User: The target is a polyketide cyclase/dehydrase from Dermatophilaceae, possibly a single domain of the protein, and the binder is a 70-residue minibinder.

Target sequence: MAEFSVARSVHIEAPPSRVHDLIDDLRHWEHWSPWNDLDPDMRHHYTGPERGVGARHTWTGNKTAGEGSMEITASSRSEVDLQLVFVRPFPARQRARFDIVPAGGGTDVTWTMTGRQNLVGKLFFVVMRMDKRLGGDFEKGLARLKTLAQS

Starting binder: ESELERMIRQLEYIVDEAEENGVSALDALYSSYMGFGSSEDDDESSEENRRRPYRKFKSALRALKRLRDQ

Predicted starting complex, target first:
Amino acid sequence: MAEFSVARSVHIEAPPSRVHDLIDDLRHWEHWSPWNDLDPDMRHHYTGPERGVGARHTWTGNKTAGEGSMEITASSRSEVDLQLVFVRPFPARQRARFDIVPAGGGTDVTWTMTGRQNLVGKLFFVVMRMDKRLGGDFEKGLARLKTLAQS
Amino acid sequence: ESELERMIRQLEYIVDEAEENGVSALDALYSSYMGFGSSEDDDESSEENRRRPYRKFKSALRALKRLRDQ
């Protein structure tokens, strides 16, 4: 079973702790996440701790936004890992990771998403250019995160 | 359900979405699989470029159905 991987990076002129805070608290994602654009009526439900390991976000949206959840599974000064679960139309599990690295007077952030694929998933990924499409969404989200962290 | 049958169902879902709602509906479909939304299609491709993914999915569906029926 093959595994896909898409990653994008940004440099942010803000301390690593500020950047970490905006990722580690899933409620802040409503201010920077690229998927906010897909369904203005998306329902968000937050459970578990306010931040850090065990913090969980469940969403229910339109056909485009889908339905699923994400949960922080590891959180440190340099890293936030999340497990993602998608419900429909076909269940899937994927992982997201943020690497948070001090760089000069600011922070370099890399957002990586990985997941397992069957042959249909691999075909879809290649044919629909998911590396470019998902990567473009990551670039958009990271640019919003940068603006938010620098404000 | 066998892995082959699951893959056929997945391709049928993709093809049916394109046939029912037009090939541009495939952009929204990737969001459902990945769980992250796309705010737009950066590649403003022609109608012909949109039909290429559809044709590839349909061809793959036909090939897998032949394999199932052996």

What is the site like?

Advisor: It is largely hydrophobic. The target's helices supply Trp35, Val120, Phe124, Val127, Met128, Met130 and Leu134, along with the charged Arg133 and Asp137. Its strands add Phe4, Gln94 and Met113, and its loops add Lys63, Thr64, Pro89, Phe90 and Asn118. All structures and binding outcomes here are computed, not measured.

User: The first trial is L26V. The binder's Leu26, in helix 2, rests against the target's Met128. Does predicted binding go up, down or stay flat?

Advisor: Down, so the starting design stays. Val26 touches the target's Met128 and Phe124, so lost contact does not explain it. Valine is shorter and branches near the backbone, which may suit this helical position less well.

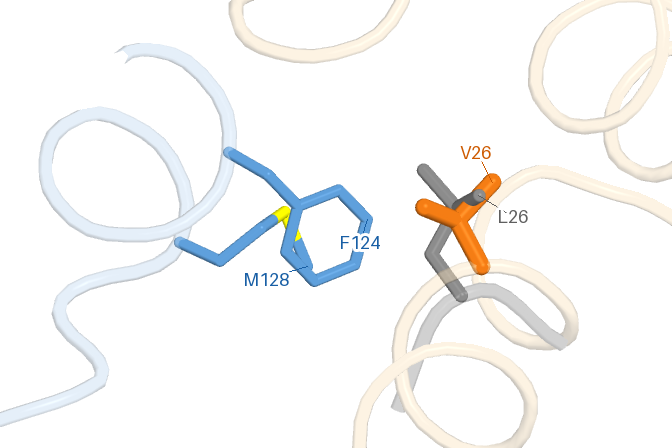
L26V beside the target's Phe124 and Met128, with the old side chain in gray, the new one in orange and target residues in blue. Each close-up shows one of several predicted models, with close polar atoms joined by dashes; the text follows the consensus of the predictions, so the two can differ.

User: The binder's Tyr33, also in helix 2, lies against the target's Phe124. Could Y33Q give a tighter hold?

Advisor: Yes, a tighter hold is predicted, and this becomes the best design so far. Gln33 meets the target's Pro89 and Phe90 and hydrogen-bonds to the Phe90 backbone, while its own backbone bonds to the target's Gln94. The binder's Leu29 also reaches Pro89. A slimmer, flexible side chain probably fits against this loop more easily than a ring.

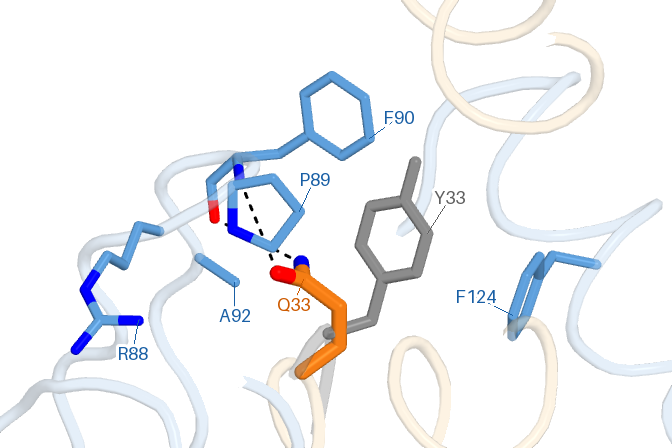
Y33Q with the target's Pro89, Phe90 and Phe124.

User: Ser38, in a binder loop, only grazes the target's Asp137. Is S38A affinity-enhancing, affinity-reducing or neutral?

Advisor: Neutral in the prediction, so it is not adopted. Ala38 just brushes the target's Leu38. Neither side chain engages much, so the hydroxyl seems to matter little in this design.

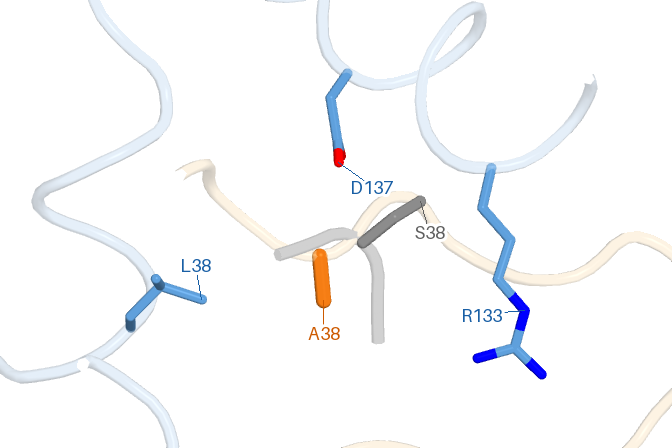
S38A near the target's Leu38, Arg133 and Asp137.

User: Back to the binder's Leu26 and its contact with the target's Met128. Would L26M be a stronger or a weaker candidate?

Advisor: Neither; it is predicted to be equivalent, and Leu26 stays. Met26 keeps the same contact. Methionine and leucine both extend farther than valine and lack its branch near the backbone, which may be why either serves.

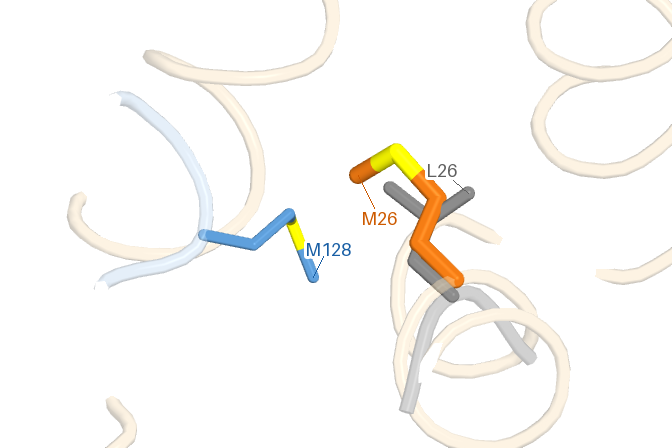
L26M beside the target's Met128.

User: In binder helix 1, Glu3 hydrogen-bonds to the target's Asn118, and Leu11 touches the target's Val120. Is the binder worse after E3R+L11I than the best design so far?

Advisor: Yes, it is predicted to bind worse, and both mutations are dropped. Ile11 still touches Val120, but Arg3 finds no lasting partner, and the binder's Gln10 also loses its bond to Asn118. Losing those bonds is a plausible cause, though the effects of the two mutations cannot be separated.

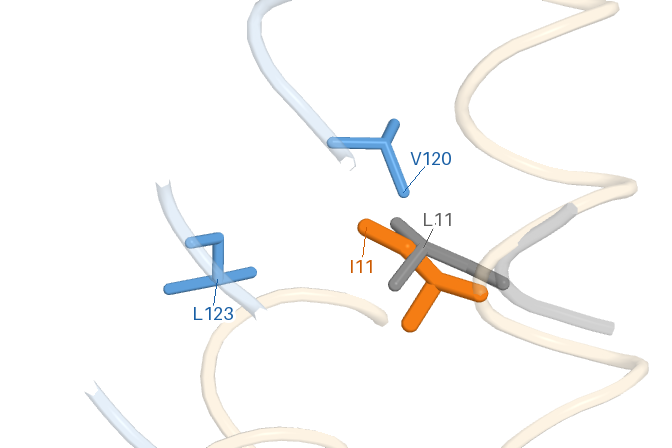
L11I with the target's Val120 and Leu123.

User: The binder's loop residue Glu40 has no stable contact with the target. Up, down or flat for E40D?

Advisor: Flat, by the prediction, so Glu40 stays. Asp40 forms a salt bridge with the target's Arg133. An exposed charge pair on a loop may gain little over contact with water.

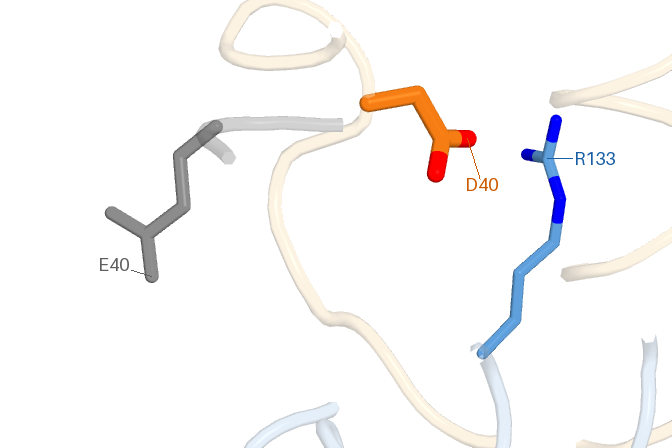
E40D near the target's Arg133, with the old binder laid onto the new pose.

User: The binder's loop residue Phe36 sits among the target's Trp35, Trp111, Met113, Leu134, Asp137 and Phe138. Its Lys56, in helix 3, touches the target's Val127. Could F36M+K56L tighten the hold?

Advisor: No, the modelled hold stays similar, and neither is kept. Met36 retains Trp111, Leu134, Asp137 and Phe138 but lets go of Trp35 and Met113. Leu56 still meets Val127, and the binder's Ala28 leaves the target's Thr64. Methionine may be an adequate hydrophobic filler, although the two mutations could offset each other.

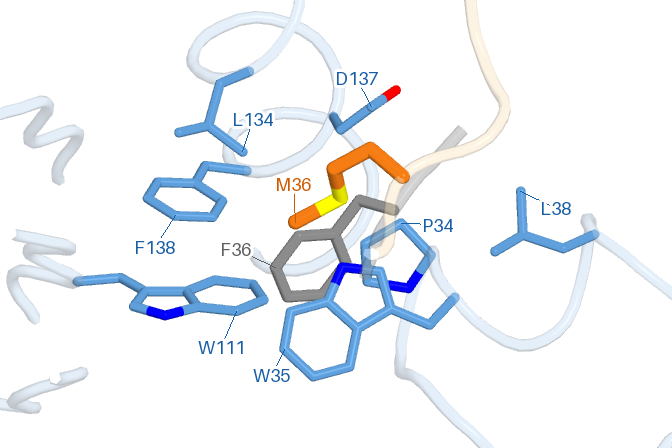
F36M among the target's Trp35, Trp111, Leu134, Asp137 and Phe138.

User: The binder's Gln33 touches the target's Pro89 and Phe90, with hydrogen bonds to Phe90 and Gln94. How would you classify Q33M?

Advisor: As neutral for predicted affinity, so Gln33 stays. Met33 contacts the target's Pro89 and Phe124 without those bonds, and the binder's Ala28 loses the target's Thr64. The bonds therefore look replaceable. What glutamine and methionine share, unlike tyrosine, is a slim, flexible shape.

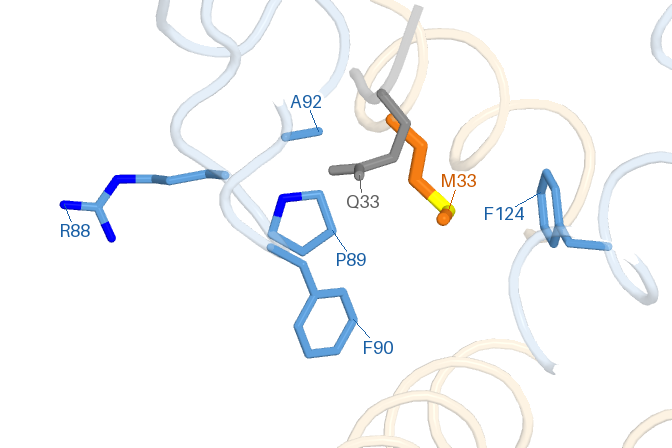
Q33M with the target's Pro89, Phe90 and Phe124.

User: What about K56Q alone, where the binder's lysine leans on the target's Val127? Stronger or weaker?

Advisor: It seems equivalent in the model and is not carried forward. Gln56 keeps that contact, while the binder's Arg50 comes near the like-charged Arg133 of the target. Lysine, glutamine and leucine all offer carbon atoms to Val127, so the charge at position 56 appears unimportant.

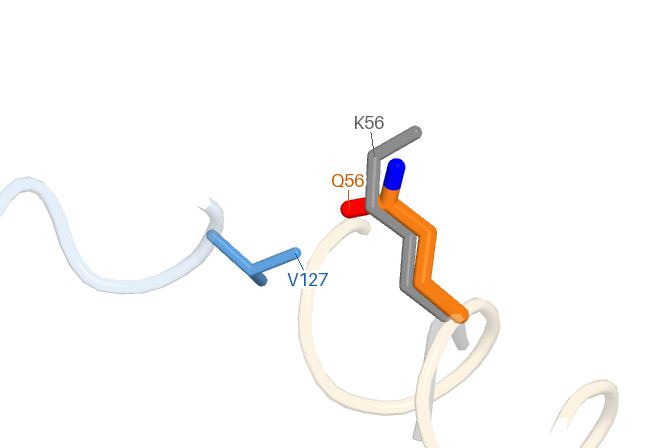
K56Q beside the target's Val127.

User: The binder's Met34, in helix 2, contacts the target's Phe4, Phe125 and Met130. Does M34I make it a worse binder?

Advisor: No, it is expected to bind about the same, and Met34 stays. Ile34 keeps Met130 and exchanges the phenylalanines for the target's Leu134, while the binder's Arg9 gains the target's Phe90. One set of hydrophobic contacts seems to substitute for another.

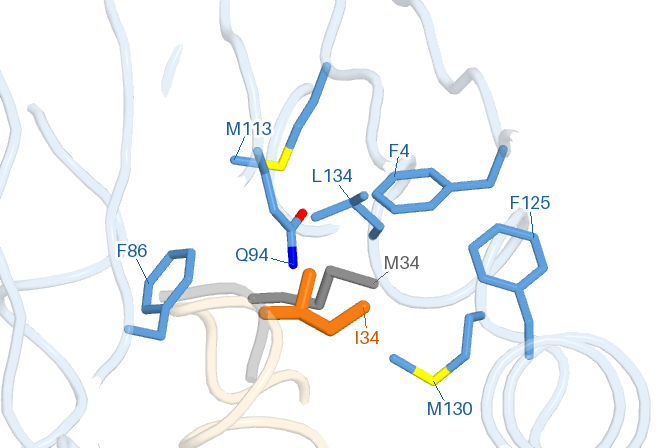
M34I among the target's Phe4, Phe125, Met130 and Leu134.

User: Neither Asp42 nor Glu44 in the binder's loop makes lasting contact with the target. Up, down or flat for D42F+E44D?

Advisor: Up, in the prediction, making this the best design so far. Phe42 settles against the target's Met128, while Asp44 stays unengaged. The binder's Met7, Leu26 and Tyr30 gain the target's Asn118, Phe124 and Leu134, respectively. Its Tyr30, Met34 and Pro53 give up Arg133, Met130 and Met128, in that order. A ring covering the hydrophobic Met128 is a plausible reason, but neither mutation is tested alone.

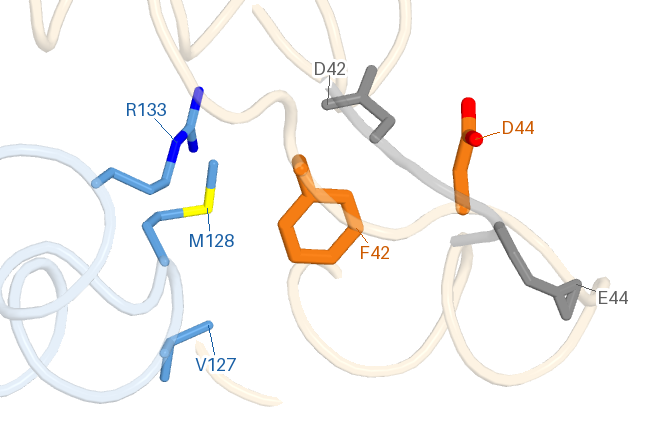
D42F+E44D with the target's Val127, Met128 and Arg133, the old binder laid onto the new pose.

User: The binder's Phe36 now touches the target's Pro34, Trp35, Trp111, Met113, Leu134, Asp137 and Phe138. Could F36Q give a tighter hold?

Advisor: No, a looser hold is predicted, so Phe36 remains. Gln36 hydrogen-bonds to the target's Trp35 backbone and touches Trp35 and Leu38, abandoning the rest of the pocket. The binder's Leu26, Ala28 and Tyr30 also lose contacts, though its Met34 regains the target's Met130. Since methionine stays in the pocket and glutamine does not, this spot probably needs a nonpolar side chain.

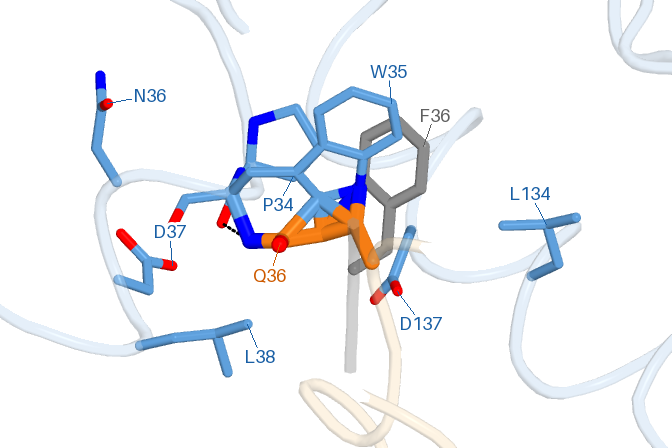
F36Q near the target's Trp35, Leu38, Leu134 and Asp137.

User: In the current design, the backbone of the binder's Ser38 hydrogen-bonds to the target's Asp137. How does S38A classify here?

Advisor: As affinity-enhancing in the prediction, and it joins the best design so far. Ala38 only skims the target's Arg133 and Asp137, so direct contact does not account for the gain. The same mutation is neutral before D42F+E44D, which suggests that its effect depends on the surrounding loop.

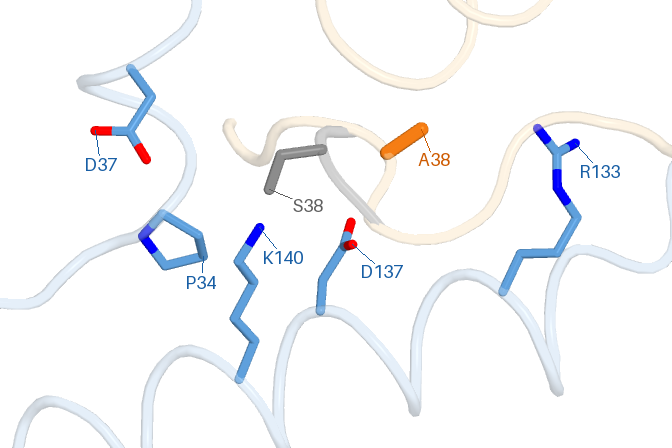
S38A near the target's Arg133, Asp137 and Lys140.

User: The binder's Pro53, in helix 3, rests on the target's Val127. Is P53I a stronger or a weaker candidate?

Advisor: Weaker, the prediction suggests, so Pro53 stays. Ile53 still meets Val127, but the binder's Val23 loses the target's Met128, and its Glu40 loses a backbone hydrogen bond to the target's Arg133. Proline's compact, rigid ring may help position the neighboring loop and helices.

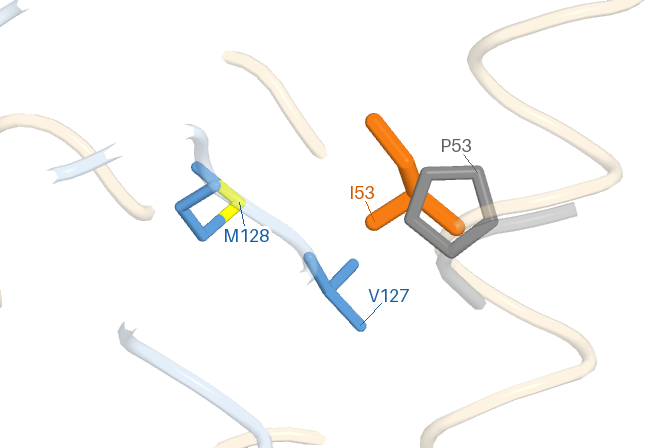
P53I beside the target's Val127 and Met128.

User: The binder's Tyr13, in helix 1, lies against the target's Pro89 and Phe90. Is the binder worse after Y13H?

Advisor: Yes, it is predicted to bind far worse, and Tyr13 stays. His13 touches the same residues, while the binder's Glu40 again loses its backbone bond to the target's Arg133. A smaller, more polar ring may cover this hydrophobic loop poorly, but the contacts do not explain so large a drop.

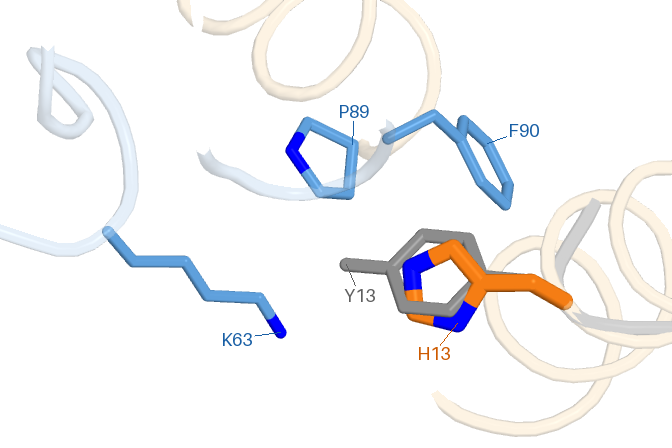
Y13H with the target's Lys63, Pro89 and Phe90.

User: The binder's Glu17, in helix 1, forms a salt bridge with the target's Lys63, and its Pro53 touches the target's Val127. Up, down or flat for E17D+P53M?

Advisor: Sharply down in the prediction, so neither is kept. Asp17 preserves the salt bridge, and Met53 reaches the target's Val127 and Met128. The binder's Gln33, Met34 and Phe42 gain contacts, but its Arg9, Val23 and Leu26 lose the target's Phe90, Met128 and Phe124, respectively. Both replacements of Pro53 displace Val23, hinting at crowding, though the shorter Asp17 may share the blame.

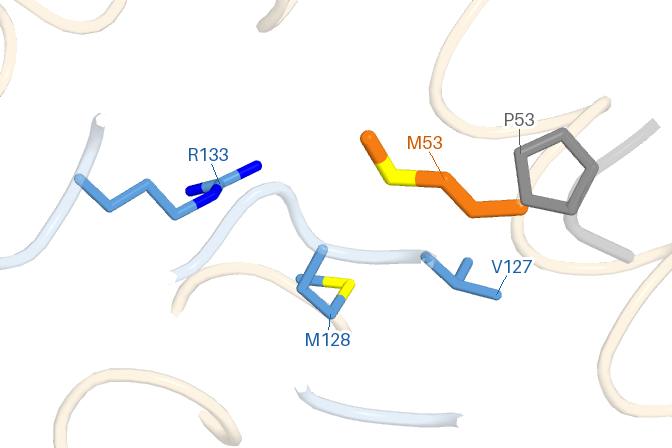
P53M with the target's Val127, Met128 and Arg133.

User: Which design is best overall, and what does this target want from a binder?

Advisor: The best carries Y33Q+S38A+D42F+E44D. It is predicted to bind far better than the starting design, and its interface is modelled with confidence.

Final binder: ESELERMIRQLEYIVDEAEENGVSALDALYSSQMGFGASEDFDDSSEENRRRPYRKFKSALRALKRLRDQ

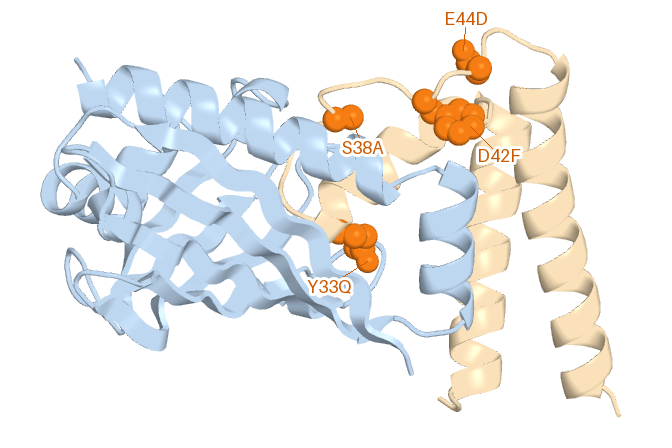
The final complex, with the target in pale blue, the binder in pale orange and the side chains that differ from the start as orange spheres.

The predictions favor broad nonpolar coverage. Binder position 36 needs a hydrophobic side chain for the pocket around the target's Leu134 and Phe138, and position 26 prefers leucine or methionine against the target's Met128. The binder's Phe42, introduced together with Asp44, also covers Met128. Its Tyr30 and Phe57, never varied, lie against the target's Phe124.

At the target's Pro89 and Phe90, the predictions favor tyrosine at binder position 13 and a slim glutamine or methionine at 33. They also favor keeping the binder's Pro53, using Ala38 in the altered loop, and probably preserving the bonds from Glu3 and Gln10 to the target's Asn118. Binder positions 34, 40 and 56 tolerate the changes tried.

The choices to avoid in the binder, by these predictions, are histidine at 13, valine at 26, tyrosine at 33, glutamine at 36 and bulkier side chains at 53, along with the pairs E3R+L11I and E17D+P53M.